The target is UPF0102 protein BCF55_1764 from Aquificaceae: MRRGSEYEEIAARYLENLGYLILAKNYHCGSGEIDIVALEGKELVFVEVKGGRDTEFGHPAERFNAKKLTRMLSCVFRFMEERSLDMPFRIDLLVVLEGRIEHYKNLGYY

The starting binder is a nanobody, numbered sequentially along its chain: QVQLVESGGGLVQTGDSLRLSCAASGRTDSILAMGWFRQAPGKERELVAAILWNDGSTYYADFAKGRFTISRDNAKNMLYLRMSSLKPEDTAVYYCAAIAPIRIGGRPSNRLYWGQGTQVTVSS

Predicted structure:
């Protein structure tokens, strides 16, 4: 079974191969954490990375619980304020599975 | 597209209570989340509390737990922060923030909006 840091490296490589610029990994903001912060064109992408077996993700859409989402949003604010960024953003989920990655864009708002 | 105006700040004494308000206007029908942030002199802006607009789920910074209460009124597009047991270290400019969806071309995205802030000063 892979460790969480191995899943994050796989996810970062996947994003780089798609042309994203990795801005930060394991970004901490008090009690919250963002696994990967990346740039896709002119959009900031805050990424949660999960690893697991296919059977644990029977339905592809996974929602963040409210506590996790609000902690991520606090990190979004801090990251953008620290760097004086005023640009669009989204929160993505990358699920690292054996042999593939499932990429859910802008998850948790709909 | 979203405008935020804070009110309710002022000078109070240690131990006092104060309620801040934030009025949201403009394209408010799709606000996803709102929050209160503060910035003390010489310090970075920090999260105080946040609320998810749809279900009312809340988050509080450690320093705010037990003393501050975030709440909302969806019908009036109002966000509130009730602060009790105020201390001199709570002195700061308090900002209202909102996250709302936007579209970039045909793709959905989000944007963060800020108010101008309201000053809270707590004297010893």
């Amino acid at each position: 079974m892979r460790r969480g840091s191995e899943y994050e490296e796989i996810a970062a490589r996947y994003l780089e191969n798609l042309g994203y610029l990795i801005l930060a990994k394991n970004y901490h903001c008090g009690s919250g954490e963002i696994d990967i912060v990346a740039l896709e064109g002119k959009e900031l992408v805050f990424v949660e990375v999960k690893g697991g077996r296919d059977t644990e993700f029977g339905h592809p859409a996974e929602r963040f619980n409210a506590k996790k989402l609000t902690r991520m949003l606090s990190c979004v604010f801090r990251f953008m304020e620290e760097r004086s960024l005023d640009m669009p953003f989204r929160i993505d989920l990358l699920v690292v599975l054996e042999g593939r990655i499932e990429h859910y864009k802008n998850l948790g708002y709909y | 597209q979203v405008q935020l105006v804070e009110s309710g700040g002022g000078l109070v004494q240690t131990g006092d209570s104060l309620r801040l308000s934030c009025a949201a206007s403009g394209r408010t029908d799709s606000i996803l989340a709102m929050g209160w942030f503060r910035q003390a002199p010489g310090k970075e802006r920090e999260l105080v509390a946040a609320i998810l607009w749809n279900d009312g789920s809340t988050y509080y910074a450690d320093f705010a737990k037990g003393r501050f209460t975030i709440s909302r009124d969806n019908a009036k597009n109002m966000l509130y922060l009730r602060m009790s047991s105020l201390k001199p270290e709570d002195t700061a400019v308090y900002y209202c923030a909102a996250i709302a969806p936007i579209r970039i071309g045909g793709r959905p995205s989000n944007r963060l909006y800020w108010g101008q802030g309201t000053q809270v000063t707590v004297s010893s």

Every structure and every effect on binding described here is a computational prediction, not a measurement.

With Ser109 to Thr and Arg111 to Leu in place in the binder's CDR3, predicted binding is about the same as for the parent sequence, which is the best design so far and here the starting one. Thr keeps the hydroxyl of Ser and its hydrogen bonds to the target's Glu43 and Phe89 backbone, and adds packing on target Pro88. Leu111 also settles on Pro88, giving up the salt bridge to target Asp86 and the contact with Met87. The pose shifts too, so the separate effects of the swaps are hard to read. Neither is kept.

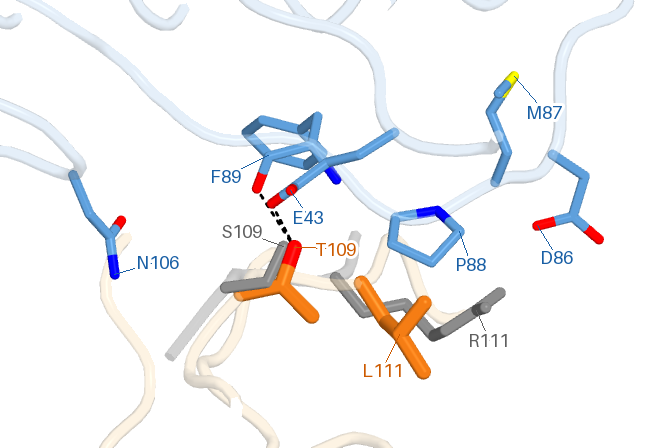
Ser109 to Thr and Arg111 to Leu near target Glu43, Asp86, Pro88 and Phe89, with old side chains gray, new ones orange and target residues blue. Only one of the repeated predictions is pictured each time, with dashes for its possible hydrogen bonds; the description keeps to bonds found in a majority of the models.

If the binder is edited by Asn110 to Phe, it is expected to bind about as strongly. This CDR3 residue pairs its backbone with that of Phe89, in a target strand, and the pairing survives. The Asn side chain's hydrogen bonds to target Asn106 and the Phe89 backbone go, while the ring packs on Phe89, Gly108 and Tyr109. Polar contact seems to be traded evenly for nonpolar contact, and the parent stays.

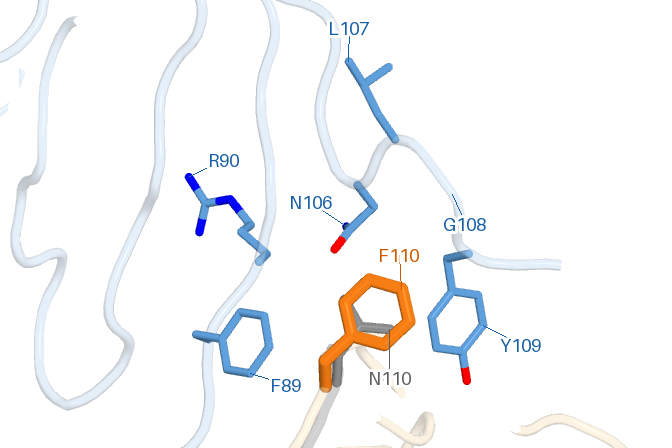
Asn110 to Phe beside target Phe89, Asn106, Gly108 and Tyr109.

Where Ser109 to Arg is made, the binder's predicted affinity slips. Arg forms a salt bridge with target Glu43, but it loses the hydrogen bond to the Phe89 backbone and brings its positive charge near target Arg90. A salt bridge has to be weighed against its surroundings, and here it apparently cannot replace a small, well-placed hydroxyl. The swap is dropped.

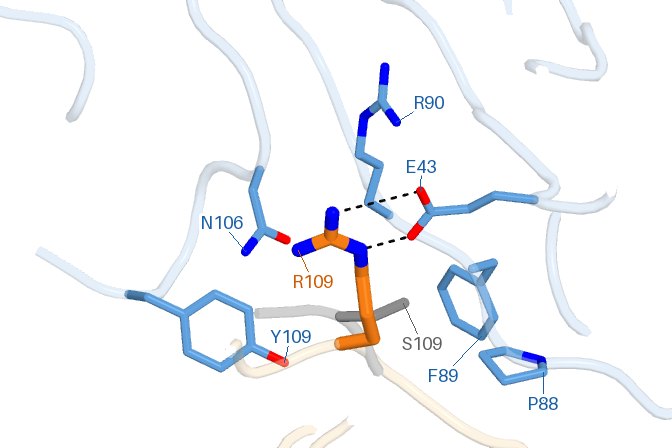
Ser109 to Arg among target Glu43, Phe89 and Arg90.

Changing CDR3's Pro108 to Leu leaves computed binding steady. Pro only grazes target Glu43 and Asn106, whereas Leu makes a backbone hydrogen bond to Asn106. Elsewhere, binder Glu44 loses its salt bridge to target Arg78, and binder Arg111 comes off Met87. Gains and losses may cancel, and Pro remains.

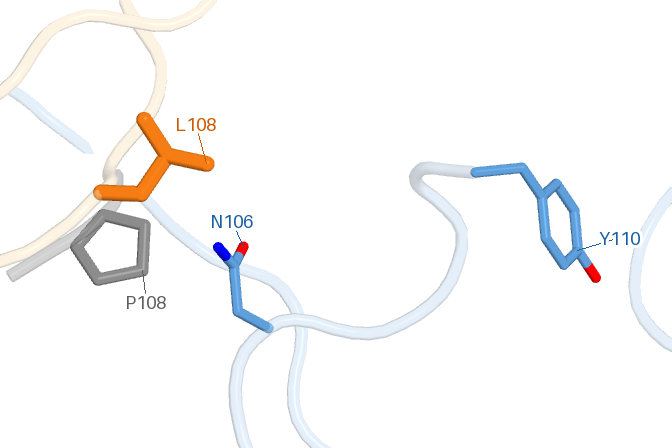
Pro108 to Leu near target Asn106 and Tyr110.

After Ile99 to Met and Ser109 to Glu, both in CDR3, the binder is predicted to hold the target far more loosely than the parent sequence does. In the parent, Ile99 packs on target Leu73 and Phe89, and Ser109 donates a hydrogen bond to Glu43. The variant cannot be placed reliably on the target, so there are no new contacts to interpret. An acid facing Glu43 is a plausible problem, but this variant cannot separate the swaps. Both are discarded.

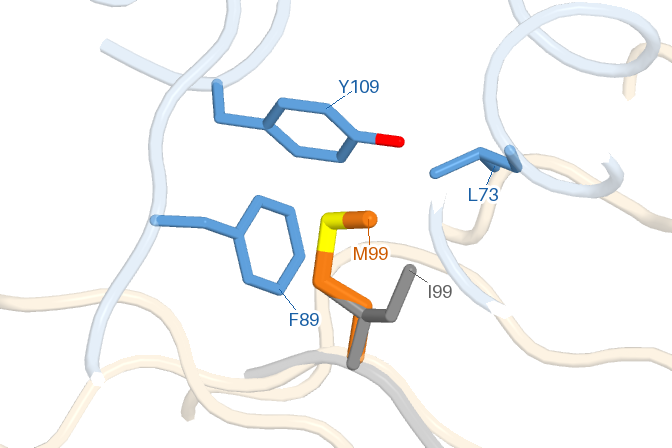
Ile99 to Met with target Leu73, Phe89 and Tyr109.

Versus the parent sequence, the Asn110 to Gly variant is predicted to be a much weaker binder. The backbone pairing with target Phe89 persists, and a backbone hydrogen bond to Tyr109 appears, but the side chain's packing and hydrogen bonds vanish. Since Phe is tolerated here, the likely need is for a side chain that fills the space, polar or not. Gly may also make the loop too flexible, and it is not kept.

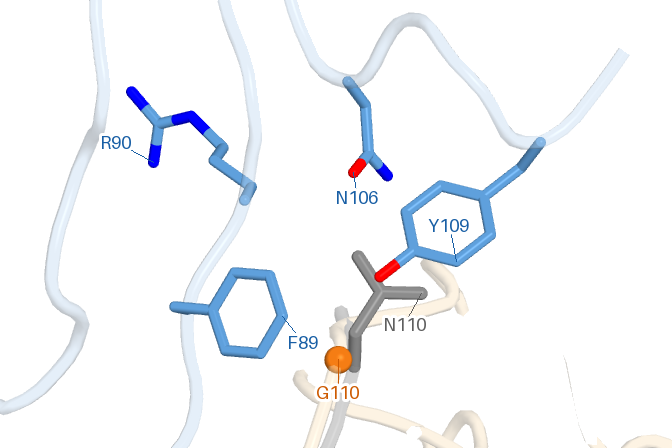
Asn110 to Gly beside target Phe89, Asn106 and Tyr109.

With Ser57 to Pro in CDR2 and Pro101 to Arg in CDR3, modelled binding is stronger than for the parent sequence. Ser57 hardly reaches Ala66, in a target helix, while the nonpolar Pro ring packs against it. Position 101 goes from no lasting contact to brushing target Tyr109 and Tyr110. The new packing could help, as could altered stiffness in either loop, but neither swap can take the credit alone. Both pass into the new parent sequence.

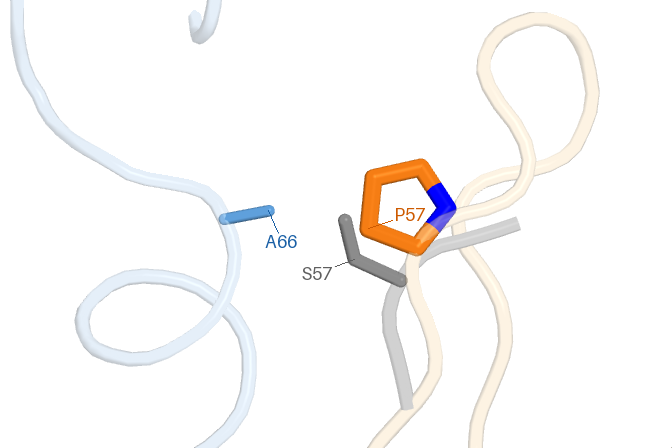
Ser57 to Pro next to target Ala66.

If this binder is edited by Ser109 to Asp, it is expected to bind far less strongly. Asp packs on target Pro88 but loses Ser's hydrogen bonds to Glu43 and the Phe89 backbone. A carboxylate cannot donate hydrogen bonds as a hydroxyl does, and this one sits close to the like charge of Glu43. Lost bonding and repulsion probably act together, and Ser stays.

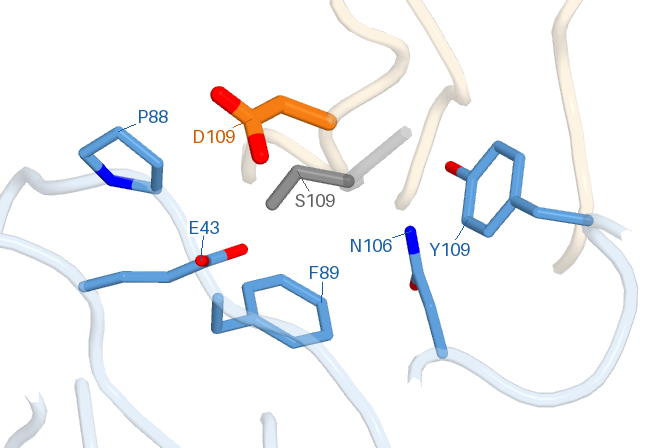
Ser109 to Asp near target Glu43, Pro88 and Phe89.

Where Tyr59 to Gln is made in CDR2, predicted affinity is preserved. In the current parent, Tyr packs on target Thr70. Gln keeps that contact, adds packing on Arg71 and forms a hydrogen bond with target Ser31. An aromatic ring therefore seems optional here, although the extra contacts bring no clear gain. Tyr is retained.

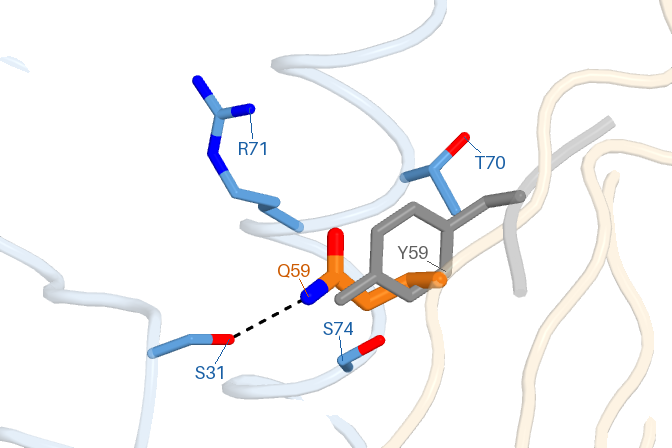
Tyr59 to Gln with target Ser31, Thr70 and Arg71.

Changing CDR3's Gly105 to Pro makes no real difference to computed binding. Neither residue stays in contact with the target. Pro restricts the backbone far more than Gly, and the loop appears to accept this without benefiting. The parent is unchanged.

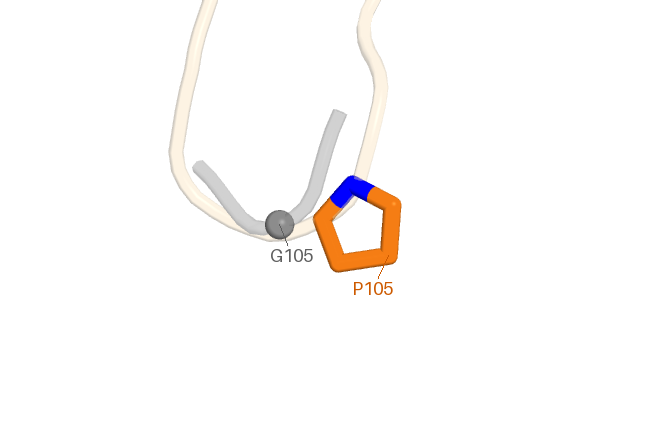
Gly105 to Pro, with no target residue close enough to draw.

After Ile99 to Trp, the binder is predicted to hold on more loosely than the parent sequence does. Trp packs on target Leu73 and Phe89 just as Ile does, and binder Leu112 gains contact with Phe89, so the contacts do not explain the loss. Perhaps the large, rigid ring fits this hydrophobic spot less comfortably than compact Ile. The swap is not kept.

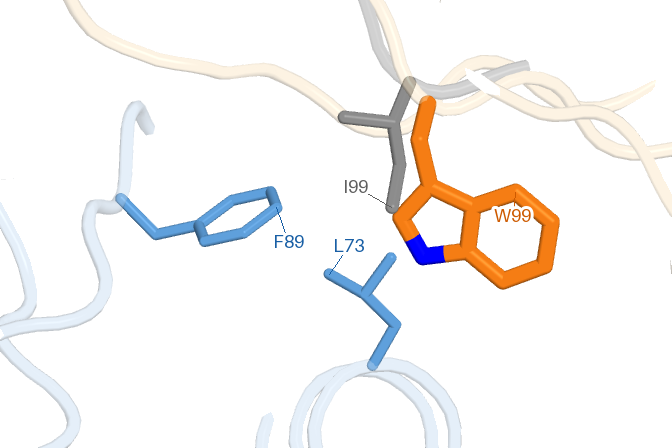
Ile99 to Trp against target Leu73 and Phe89.

Versus the parent sequence, the Ala50 to Val variant is predicted to be the stronger binder. At this CDR2 position, Ala makes only glancing contact with target Thr70, whereas Val packs on Ser74 and Phe77 along the target helix. The added methyl groups probably fill a gap and bury more nonpolar surface. Val50 joins Pro57 and Arg101 in the parent sequence.

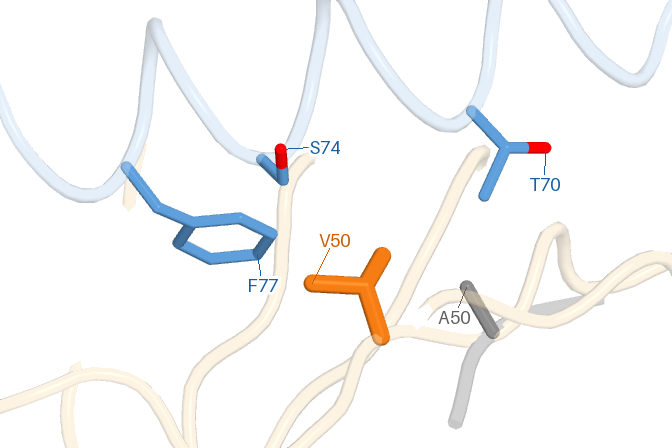
Ala50 to Val facing target Thr70, Ser74 and Phe77.

With Arg111 to Val in place, modelled binding is weaker than for the parent sequence. The salt bridge to target Asp86 and the packing on Met87 give way to contact with Pro88, which binder Ile102 no longer touches. Lost charge may not be the whole explanation, because Leu was tolerated here, albeit alongside Thr109. The shorter Val, branched next to the backbone, may simply fit less well. Arg stays.

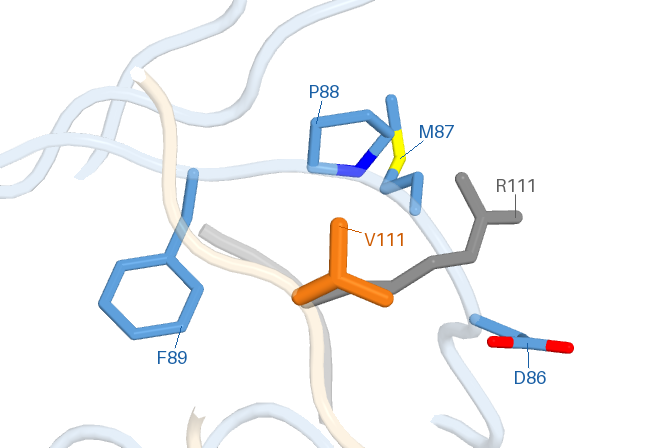
Arg111 to Val near target Asp86, Met87 and Pro88.

If the binder is edited by Thr58 to Val in CDR2 and Arg107 to Glu in CDR3, it is expected to bind about as strongly. Position 58 only skims target Thr70 with either residue. Arg107 forms a salt bridge with target Glu43 but also lies near Arg90, while Glu107 makes no lasting contact. Removing an attraction and a repulsion together may cost little, though the paired swap leaves this uncertain. Neither is carried forward.

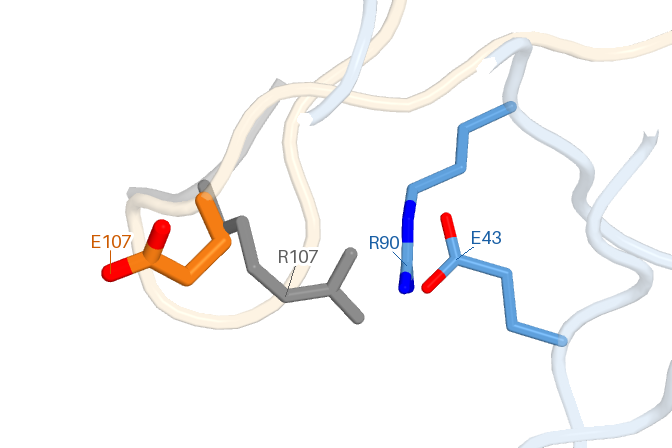
Arg107 to Glu with target Glu43 and Arg90.

Where Arg111 to His is made, the computed affinity holds. His replaces the salt bridge to target Asp86 with a hydrogen bond, keeps the packing on Met87 and adds Pro88. This supports the idea that reach and fit along this target loop matter more than a full positive charge. With no gain, the parent keeps Arg.

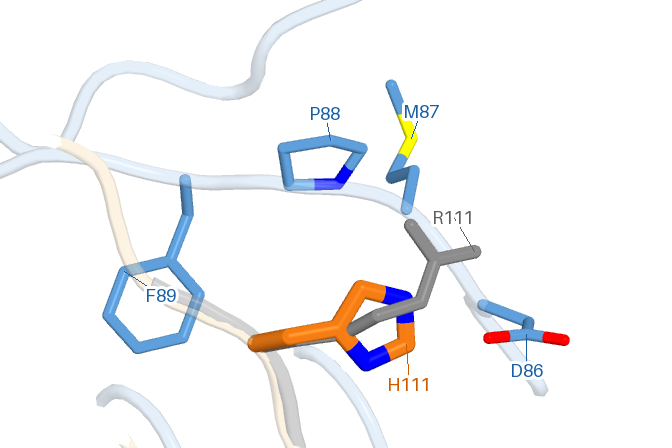
Arg111 to His beside target Asp86, Met87 and Pro88.

Changing Ser109 to Glu, this time alone, makes predicted binding deteriorate sharply. The hydrogen bonds to target Glu43 and the Phe89 backbone are lost. Glu packs on Pro88 instead, and binder Ile102 and Ile104 lose their contact with that residue. This swap could thus account for the earlier loss alongside Met99, whose own effect remains unknown. Together with Asp, Arg and Thr, it suggests that the site needs a small hydroxyl side chain. Ser is retained.

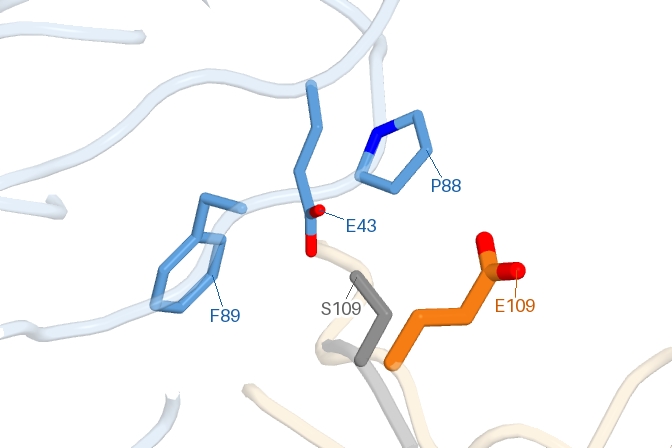
Ser109 to Glu near target Glu43, Pro88 and Phe89.

After Asn110 to Phe is made in the current parent sequence, the binder is predicted to hold the target more tightly. Asn here already lacks its earlier contacts with target Asn106 and Tyr109, so there is less to give up. Phe loses the side-chain hydrogen bond to the Phe89 backbone, keeps the backbone pairing, and packs on Phe89, Gly108, Tyr109 and now Ile91. Binder Arg101 also gains hydrogen bonds to the backbone of Gly108 and Tyr109, and binder Ile102 bonds to Tyr109 through its own backbone. This swap made no difference in the starting design, so its value appears to depend on the intervening changes, perhaps Arg101. It is kept.

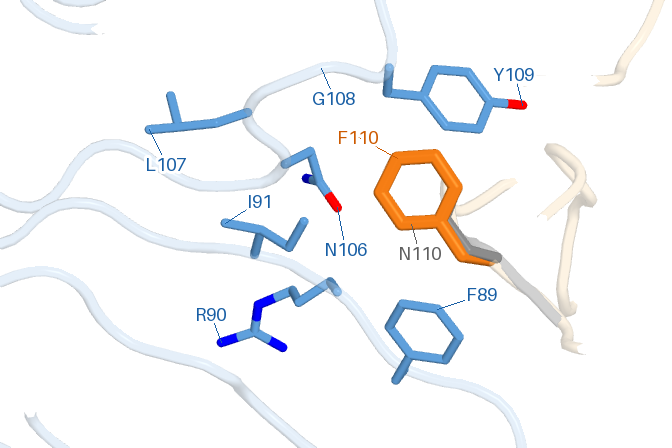
Asn110 to Phe among target Phe89, Ile91, Gly108 and Tyr109.

The best design overall carries Ala50 to Val, Ser57 to Pro, Pro101 to Arg and Asn110 to Phe. It is predicted to bind far better than the starting nanobody, with a confidently modelled interface.

Its sequence is: QVQLVESGGGLVQTGDSLRLSCAASGRTDSILAMGWFRQAPGKERELVAVILWNDGPTYYADFAKGRFTISRDNAKNMLYLRMSSLKPEDTAVYYCAAIARIRIGGRPSFRLYWGQGTQVTVSS

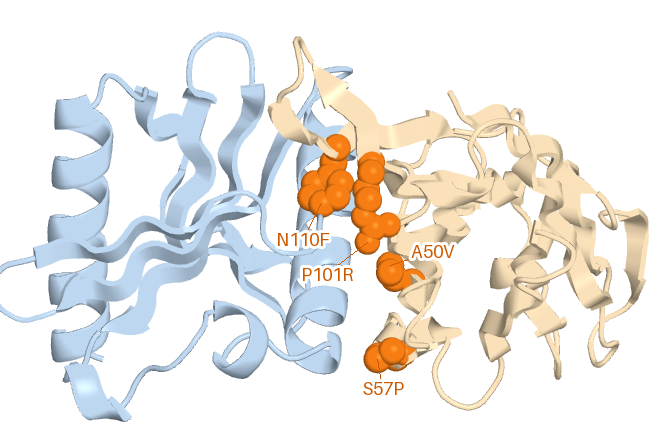
The final complex, with the target pale blue, the binder pale orange and side chains that differ from the start as orange spheres.

For this target, the predictions favor a binder that covers the helical surface from Ala66 to Glu81 with well-fitted, mostly nonpolar side chains. Val at binder position 50 suits target Ser74 and Phe77, and Ile at 99 suits Leu73, Phe77 and Phe89. Binder Phe37, Leu47 and Leu112 also pack on this surface, though they were not varied. Pro57, against target Ala66, and Arg101, by target Gly108 and Tyr109, are supported as a pair.

At the target's Phe89 strand, the predictions favor backbone pairing from CDR3, a small hydroxyl at binder position 109 for Glu43 and the Phe89 backbone, and a space-filling residue at 110, best Phe once the other retained swaps are present. Arg or His at 111 serves the target's Asp86 loop, while binder positions 59, 105 and 108 tolerate the changes tried. The predictions argue against charged residues at 109, especially acids, and against Gly at 110, Trp at 99 and Val at 111.